The target is an acyl carrier protein from Rhodospirillales: MHTLKRLMNVFSTVLEIDDETTIKNLEYNTIPKWDSVGHMQLIAAIETEFDILMETEQIIDMNCFDMACSILGDHGIDNITRK

The starting binder is an antibody Fv: VH: EVQLQQSGPELVKPGASVKMSCKASGYTITNYLMHWVKQKPGQGLEWIGYIDPKNGETKYNEKFKGKATLTSDKSSSTAYMELSSLTSEDSAVYYCARNSSRRYWGQGTLVTVSA VL: DIVMTQSPATLSVTPGDRVSLSCRASQSIIFSFHWYRQKSHESPRLLIKYASILESGIPSRFSGSGSGSDFTLSINSVEPEDVGVYYCQNSLNGIATFGSGTKLEIK

Computed backbone of the complex, before any changes:
């Protein structure tokens, strides 16, 4: 709940999108803001927000919001589920 | 290269305790969780729990609360598991694994509980 | 708690067969799902991560599909080296629960 909102806020801030439904359905490299540069900015913001260090393969694998949720779980971040 | 090197086999008596180690090399142990998994001979994989070496936080499968204790030592890059009040049901191979990448498993520590 | 149900328990095949292994989670786990193979006297080896992403070094005859709660591992032409026990794993919320395994044998 709280964790999901924190992740949504990171996506919203970095990608400059306010609509949560849009963020939920978004994929890497399908909008101008989420290109390779935007991706690295998103990764850095997630790492800072959750105090984690993503592996290179996780960075490559994170292509949508739900994948980001799954990856955060691998770092022990609890309560990554939709309301 | 990332390696997880586990301590050698243990032959122990019922009622005793045993503490095994998992030494990590090739990465910074505080960056990722360390999981422990049990496998009895001829049986499946059973998750015991994890430790976060960064802060010492643990999560246990309810089945292993009171049986297993997970600790770590950042300075030696080593995770530990202690099993208490051993019975024949504790005879198994025990693995450590770094779950965030899922490809790094220790070689396993065989524990044999024998009267 | 999330229960992982694998089927079948044992699968006996002839080399060259196309096979599918099933695993069902008792609730949605999105992409927090992985497949392992364990050969005799070895540690488990990752095959497929996040339901469908093939691990580096795993032959392309292996593939994974599914999301949410129903997952499938496919081997499009089984080889003798594929003998072993296949485990699915849920990793949602930092947990590492396993299915009971599917044993793959050559007839």
């Amino acid at each position: 709940m709280h964790t999901l909102k924190r992740l949504m806020n990171v996506f919203s801030t970095v990608l400059e999108i306010d609509d949560e439904t849009t963020i939920k359905n978004l994929e890497y490299n399908t909008i101008p803001k989420w290109d390779s540069v935007g991706h690295m900015q998103l990764i850095a913001a997630i790492e800072t927000e959750f105090d984690i260090l993503m592996e290179t393969e996780q960075i490559i694998d994170m292509n949508c919001f739900d994948m980001a949720c799954s990856i955060l779980g691998d770092h022990g971040i609890d309560n990554i589920t939709r309301k | 290269e990332v390696q997880l090197q586990q301590s050698g086999p243990e032959l122990v008596k019922p009622g005793a305790s045993v503490k095994m180690s998992c030494k990590a090399s090739g990465y910074t142990i505080t960056n990722y969780l360390m999981h422990w998994v049990k496998q009895k001979p001829g049986q499946g994989l059973e998750w015991i729990g994890y430790i976060d070496p960064k802060n010492g936080e643990t999560k246990y499968n309810e089945k292993f609360k009171g049986k297993a204790t997970l600790t770590s030592d950042k300075s030696s890059s080593t995770a530990y598991m202690e099993l208490s009040s051993l019975t024949s049901e504790d005879s198994a191979v025990y693995y450590c694994a770094r779950n965030s990448s899922r490809r790094y498993w220790g070689q396993g520590t065989l524990v044999t509980v024998s009267a | 708690d999330i229960v992982m149900t694998q089927s079948p328990a044992t699968l006996s095949v002839t080399p060259g067969d196309r096979v599918s292994l099933s695993c069902r989670a008792s609730q949605s786990i999105i992409f927090s799902f992985h497949w392992y193979r364990q050969k005799s006297h070895e540690s488990p080896r990752l095959l497929i991560k996040y339901a469908s992403i093939l691990e580096s070094g795993i032959p392309s005859r292996f593939s994974g599909s599914g999301s949410g709660s129903d997952f499938t591992l496919s081997i499009n032409s089984v080889e003798p080296e594929d003998v072993g026990v296949y485990y699915c794993q849920n990793s949602l919320n930092g947990i590492a629960t396993f299915g009971s395994g599917t044993k793959l044998e050559i007839k």

The site is an acidic surface of helices and loops around a hydrophobic patch at target M67 and I71. Light F31 and light Y50 cover that patch, while light K49 pairs with target E57 and D61. Heavy L33 rests against target H75, and the heavy CDR3 loop reaches target E55.

Binder residues are labelled heavy or light and numbered sequentially along each chain, not by an antibody scheme. All structures and outcomes here are computed predictions, untested by experiment.

The heavy I29->Q/heavy Y32->R/light F31->Y variant's predicted grip on the target is tighter than before. In CDR1, heavy R32 adds a salt bridge to target E55, which the tyrosine only lay against, and reaches target H75, though heavy R98 loses its own bridge to that glutamate. Heavy Q29 grazes target L53, and light Y31 keeps the phenylalanine's contacts. No single mutation can take the credit, and all three carry forward.

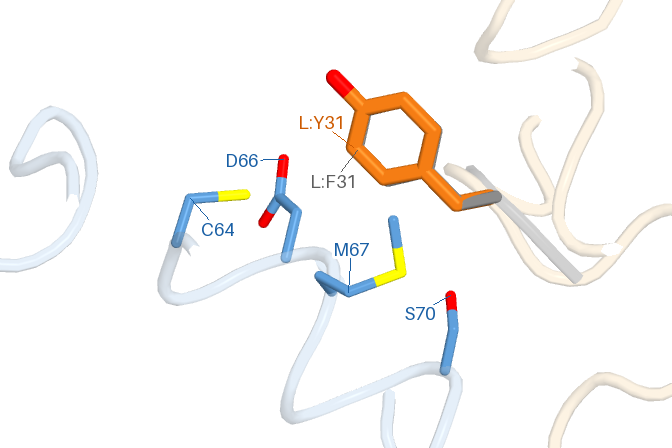
Light F31->Y beside target C64, D66, M67 and S70, with the old side chain gray, the new one orange and target residues blue. Here and below, any dashes link polar atoms that lie close in one sampled model; the text goes by what most predictions agree on, which may be fewer bonds.

In terms of predicted binding, heavy L33->R/heavy N99->P is a large step backward from the best design so far. The arginine in CDR1 lies against target G76 instead of H75, and the proline in CDR3 gives up a hydrogen bond to the backbone of target D74. Heavy K54 and heavy K59 also lose their salt bridges to target D51 and D78. The pair is dropped.

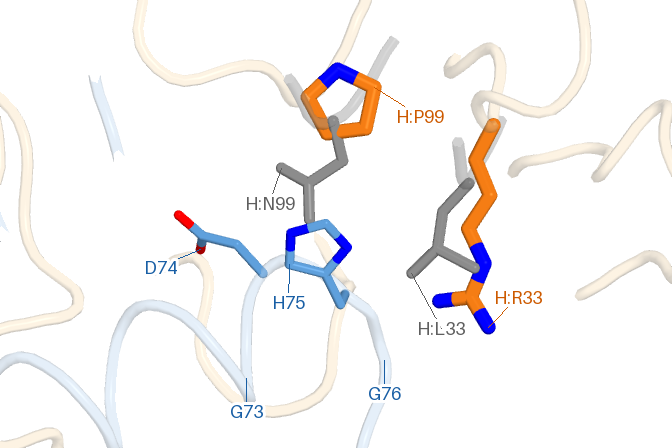
Heavy L33->R/heavy N99->P beside target G73, D74, H75 and G76.

With heavy N31->T/heavy L33->R, the binder is expected to bind much less tightly, and neither mutation stays. Heavy position 31 makes no lasting contact either way. Heavy R33 again trades target H75 for G76, and the bridge from heavy K59 to target D78 again disappears. The repeat suggests that a compact leucine fits here better than a long, charged arginine, even on an acidic target.

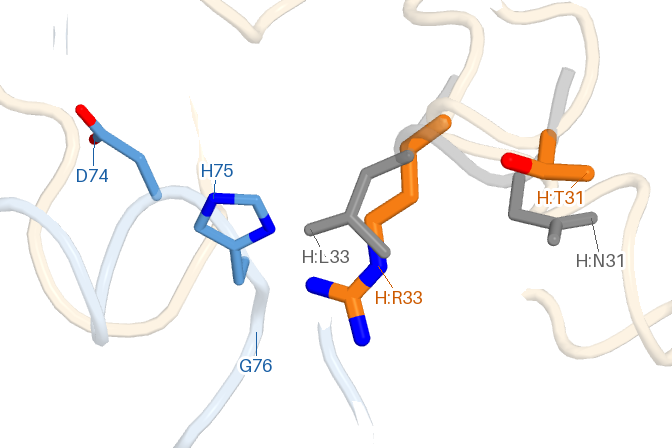
Heavy N31->T/heavy L33->R with target D74, H75 and G76.

Heavy T58->I/light F33->L is a probable improvement on the target. Neither position, in heavy CDR2 and light CDR1, holds a contact with the target before or after, so the contacts don't explain the gain. Better support for the loops is one possibility. Both mutations join the best design so far.

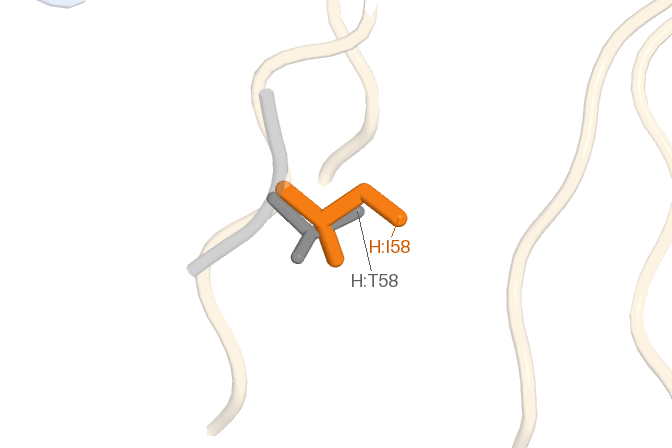
Heavy T58->I, with no target residue close enough to draw.

The modelled grip of heavy K54->N/light Y31->W/light S32->Y/light K49->N is far looser than before, and the variant is discarded. It has no reliable bound structure, so only the old contacts offer clues. The lysines formed salt bridges, heavy K54 with target D51 and light K49 with target E57 and D61. Light Y31 and light S32 both hydrogen-bonded to target S70, a close approach that bulkier rings may obstruct.

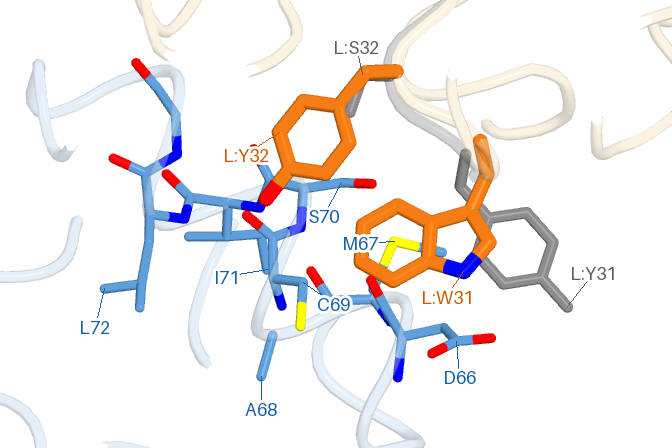
Light Y31->W/light S32->Y laid onto the earlier design's pose, beside target D66 through G73.

For binding, heavy S101->L/light Y50->V is a large predicted setback and is not kept. Where this variant would sit is uncertain. Heavy S101 hydrogen-bonded to target E55 and E57, while light Y50 in CDR2 covered target M67, S70 and I71 and hydrogen-bonded to target D74. Neither replacement has a hydroxyl to offer those acids, and valine has much less surface than a ring, so either could hurt.

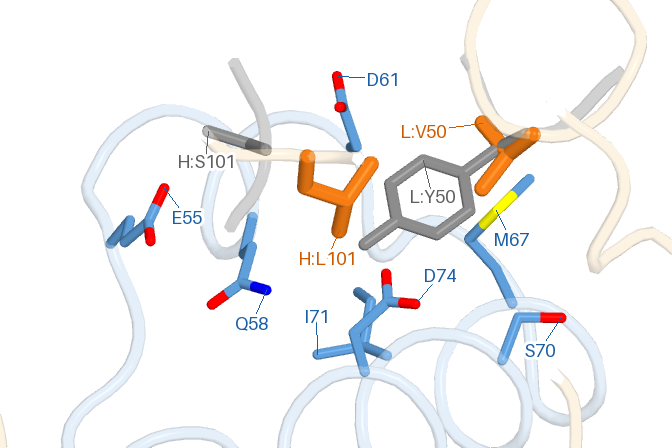
Heavy S101->L/light Y50->V with target E55, Q58, D61, M67, S70, I71 and D74.

With heavy R32->H/light Y31->H, binding is expected to weaken, so the best design so far stands. In that design heavy R32 now only brushes target H75, whereas histidine hydrogen-bonds to target E55. However, heavy S101 loses its backbone bond to the same glutamate. Light H31 keeps the tyrosine's contacts, although its smaller, more polar ring may suit target M67 less well. A new hydrogen bond does not guarantee a net gain.

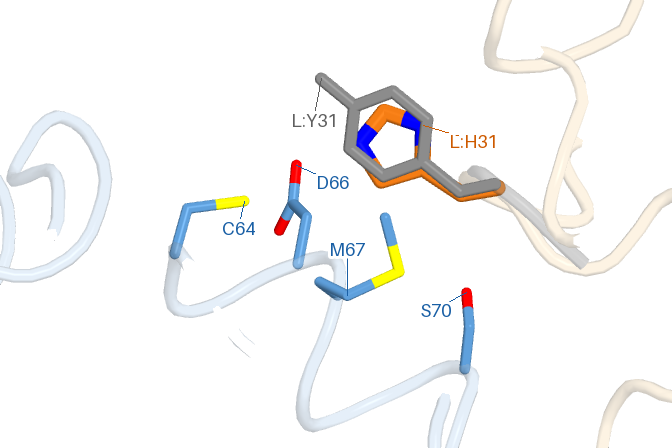
Light Y31->H beside target C64, D66, M67 and S70.

Heavy N99->P/light I30->L/light Y31->F/light S52->Y on the target: a probable improvement. Light Y52 in CDR2 hydrogen-bonds to target N63 and leans on target M67, where serine had no lasting contact. Light L30 touches target D66 and C69 instead of D66 and T81, and light F31 keeps the tyrosine's contacts. Heavy P99 stays against target D74, although the hydrogen bonds to that residue from heavy N99 and light S91 go.

The added ring at light 52 is a plausible contributor, but it is not tested alone. The proline's presence here also points further toward heavy L33->R as the cause of their earlier joint loss. All four mutations carry forward.

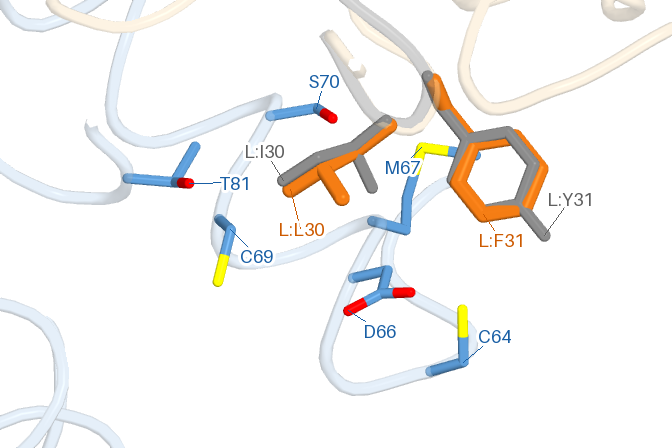
Light I30->L/light Y31->F beside target C64, D66, M67, C69, S70 and T81.

The light L30->G/light K49->N variant's computed grip is far looser, and it is set aside. No dependable placement emerges. Glycine removes the side chain that lay against target D66 and C69, and asparagine removes the framework charge that paired with target E57 and D61. Both variants carrying light K49->N fare badly, which suggests the lysine matters, though other mutations accompany it each time.

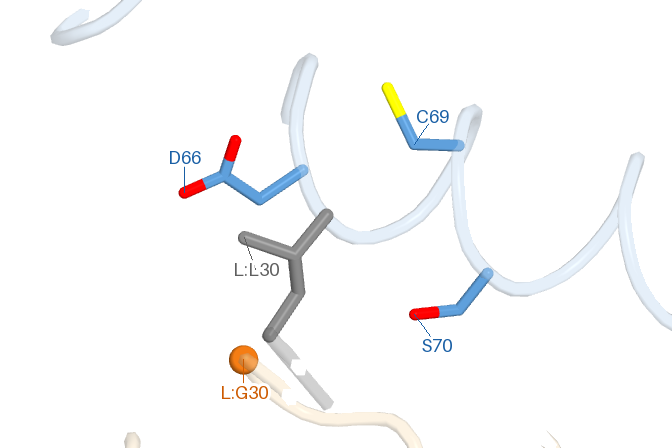
Light L30->G beside target D66, C69 and S70.

In terms of expected binding, heavy S101->K/light Y50->R/light Y52->I/light N93->P is a long step backward and is rejected. Its bound arrangement is unresolved. The mutations remove two rings from target M67, the serine bonded to target E55 and E57, and the light CDR3 asparagine bonded to the backbone of target N79 and I80. Extra positive charge apparently cannot make up for these specific fits.

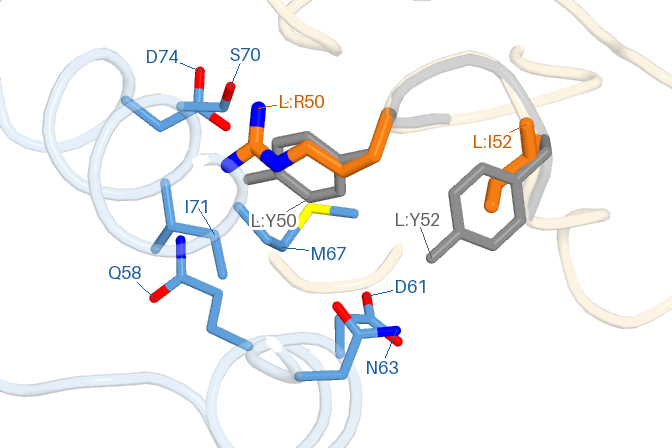
Light Y50->R/light Y52->I laid onto the earlier design's pose, with target Q58, D61, N63, M67, S70, I71 and D74.

With heavy R32->I/light L92->T, the binder is expected to hold much less tightly, so neither is adopted. Heavy I32 settles against target E55, but light T92 only skims target T81, where leucine made firm contact. Next door, light N93 loses its bond to the backbone of target I80. A loosened light CDR3 may be responsible, though losing the arginine could also count.

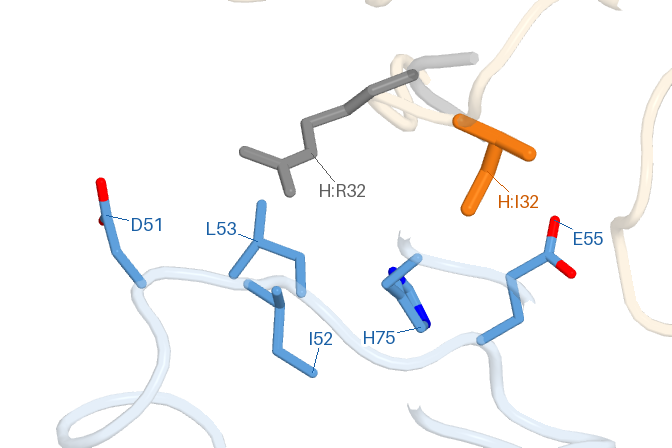
Heavy R32->I with target D51, I52, L53, E55 and H75.

Heavy P99->E/light F31->D/light N93->D probably impairs binding severely, and it goes no further. The new contacts cannot be read with confidence, but the old residues lay against target D74, D66 and D78, respectively. Each mutation therefore puts an acid where an aspartate is waiting, making repulsion a likely explanation. Target M67 also loses the ring of light F31.

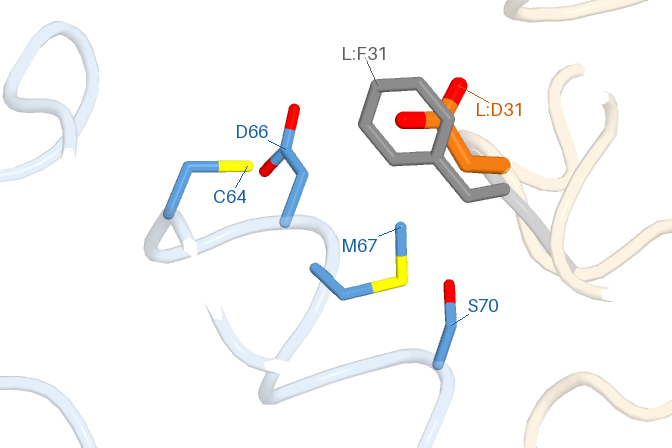
Light F31->D laid onto the earlier design's pose, beside target C64, D66, M67 and S70.

The predicted grip of heavy R32->S/heavy L33->D/heavy P99->L is much looser than that of the best design so far, which stays. Heavy S32 just grazes target E55, and heavy D33 and heavy L99 scarcely reach target D74. The leucine contact with target H75 is gone, and heavy S101 loses hydrogen bonds to target E55 and E57. Charges of both signs at heavy 33 have now accompanied large losses, consistent with a hydrophobic preference.

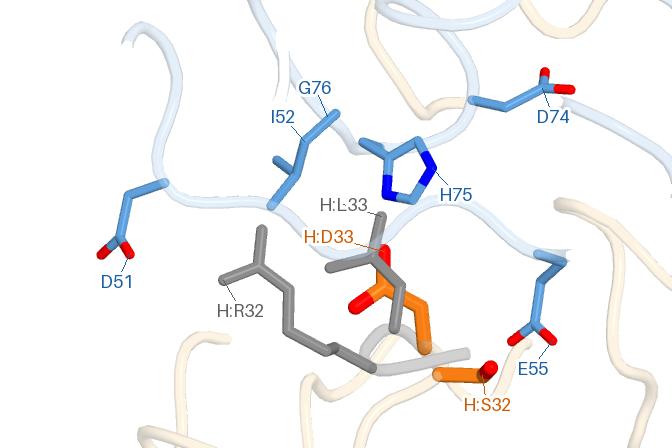
Heavy R32->S/heavy L33->D with target D51, I52, E55, D74, H75 and G76.

For modelled binding, heavy R32->Y/light N93->D is neither a gain nor a loss, and it is not carried forward. Heavy Y32 hydrogen-bonds to target E55 and heavy R98 regains its bridge there, while heavy S101 loses its bond to target E57 and light K49 its bridge to target D61. Light D93, similar in shape to asparagine, keeps the same contacts. That tolerance suggests the earlier triple-acid variant suffers mainly from its other two mutations.

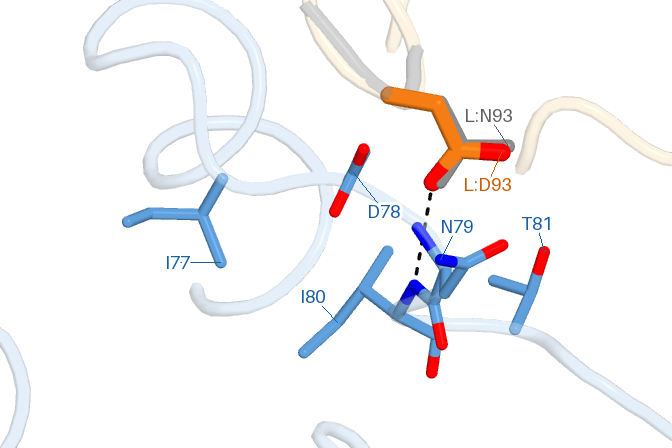
Light N93->D beside target I77, D78, N79, I80 and T81.

With light I29->Y/light L92->Q/light N93->R, far weaker binding is expected, and the set is dropped. Light R93 rests on target N79 without the asparagine's bonds to the target backbone, and light Q92 hardly meets target T81. In CDR1, light Y29 loses a faint contact with target S70, and light S32 loses its backbone bond there. Both loops seem to fit less closely.

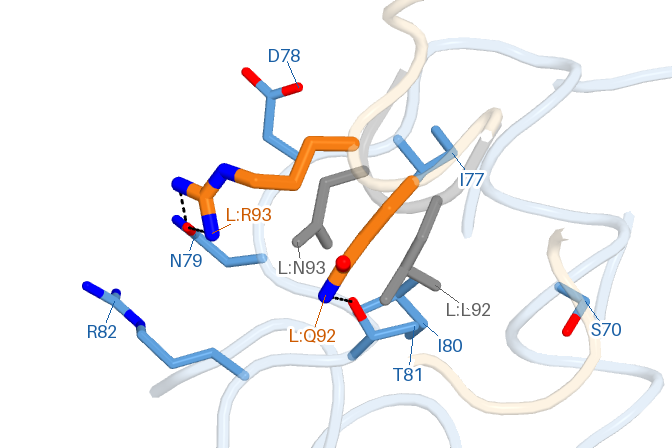
Light L92->Q/light N93->R with target S70 and I77 through R82.

Heavy T30->H/heavy S100->I/heavy R103->Y on the target: a probable impairment, so nothing is kept. Heavy position 30 stays out of contact, while heavy Y103 forfeits the arginine's salt bridge to target D74. Heavy I100 now lies against that aspartate in place of heavy P99, and heavy S101 loses its bonds to target E55. Light S91 regains a bond to target D74, but swapping an acid's charged partner for a greasy neighbor is plausibly a poor trade.

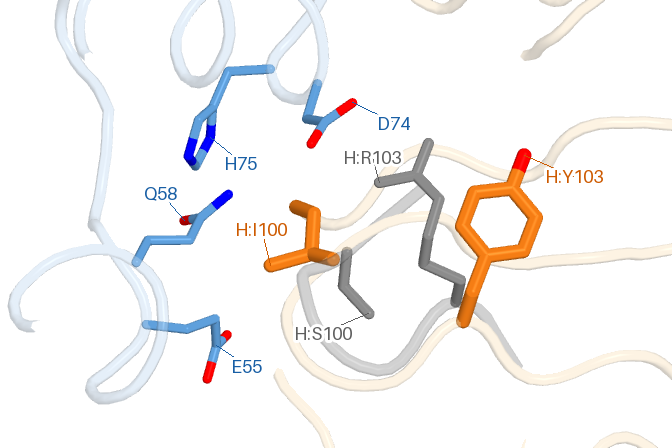
Heavy S100->I/heavy R103->Y with target E55, Q58, D74 and H75.

The best design overall, predicted to bind far better than the start, is: VH: EVQLQQSGPELVKPGASVKMSCKASGYTQTNRLMHWVKQKPGQGLEWIGYIDPKNGEIKYNEKFKGKATLTSDKSSSTAYMELSSLTSEDSAVYYCARPSSRRYWGQGTLVTVSA VL: DIVMTQSPATLSVTPGDRVSLSCRASQSILFSLHWYRQKSHESPRLLIKYAYILESGIPSRFSGSGSGSDFTLSINSVEPEDVGVYYCQNSLNGIATFGSGTKLEIK

It carries heavy I29->Q/Y32->R/T58->I/N99->P and light I30->L/F33->L/S52->Y, with light position 31 back at its original phenylalanine. Its interface is modelled with confidence.

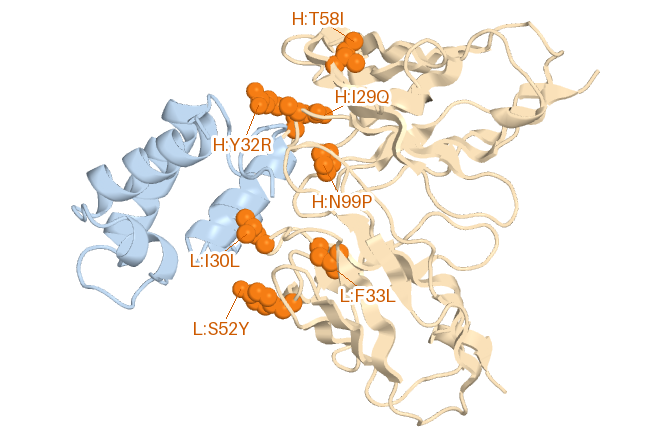
The whole final complex, with the target pale blue, the binder pale orange and side chains that differ from the start as orange spheres.

The predictions favor aromatic rings around target M67, supplied by light F31, Y50 and Y52, with the tyrosines also hydrogen-bonding to target D74 and N63. They favor compact hydrophobic side chains around that center: light L30 on target D66 and C69, light L92 on target T81, and heavy L33 on target H75.

They also favor small polar residues at the close approaches: heavy S101 at target E55 and E57, light S32 at target S70, and asparagine or aspartate at light 93 for the backbone of target N79 and I80. Positive charge appears useful where it has a definite partner, as light K49 has in target E57 and D61, heavy K59 in target D78, and heavy R103 in target D74. Heavy 32 seems to accept arginine or tyrosine.

Because the mutations come in groups, each preference is an inference. With that caveat, the predictions argue against charge at heavy 33, acids at heavy 99 or light 31, bulky replacements for the hydrogen-bonding serines, and removal of light K49 or light Y50. Even on this acidic surface, they favor keeping a close fit over adding positive charge.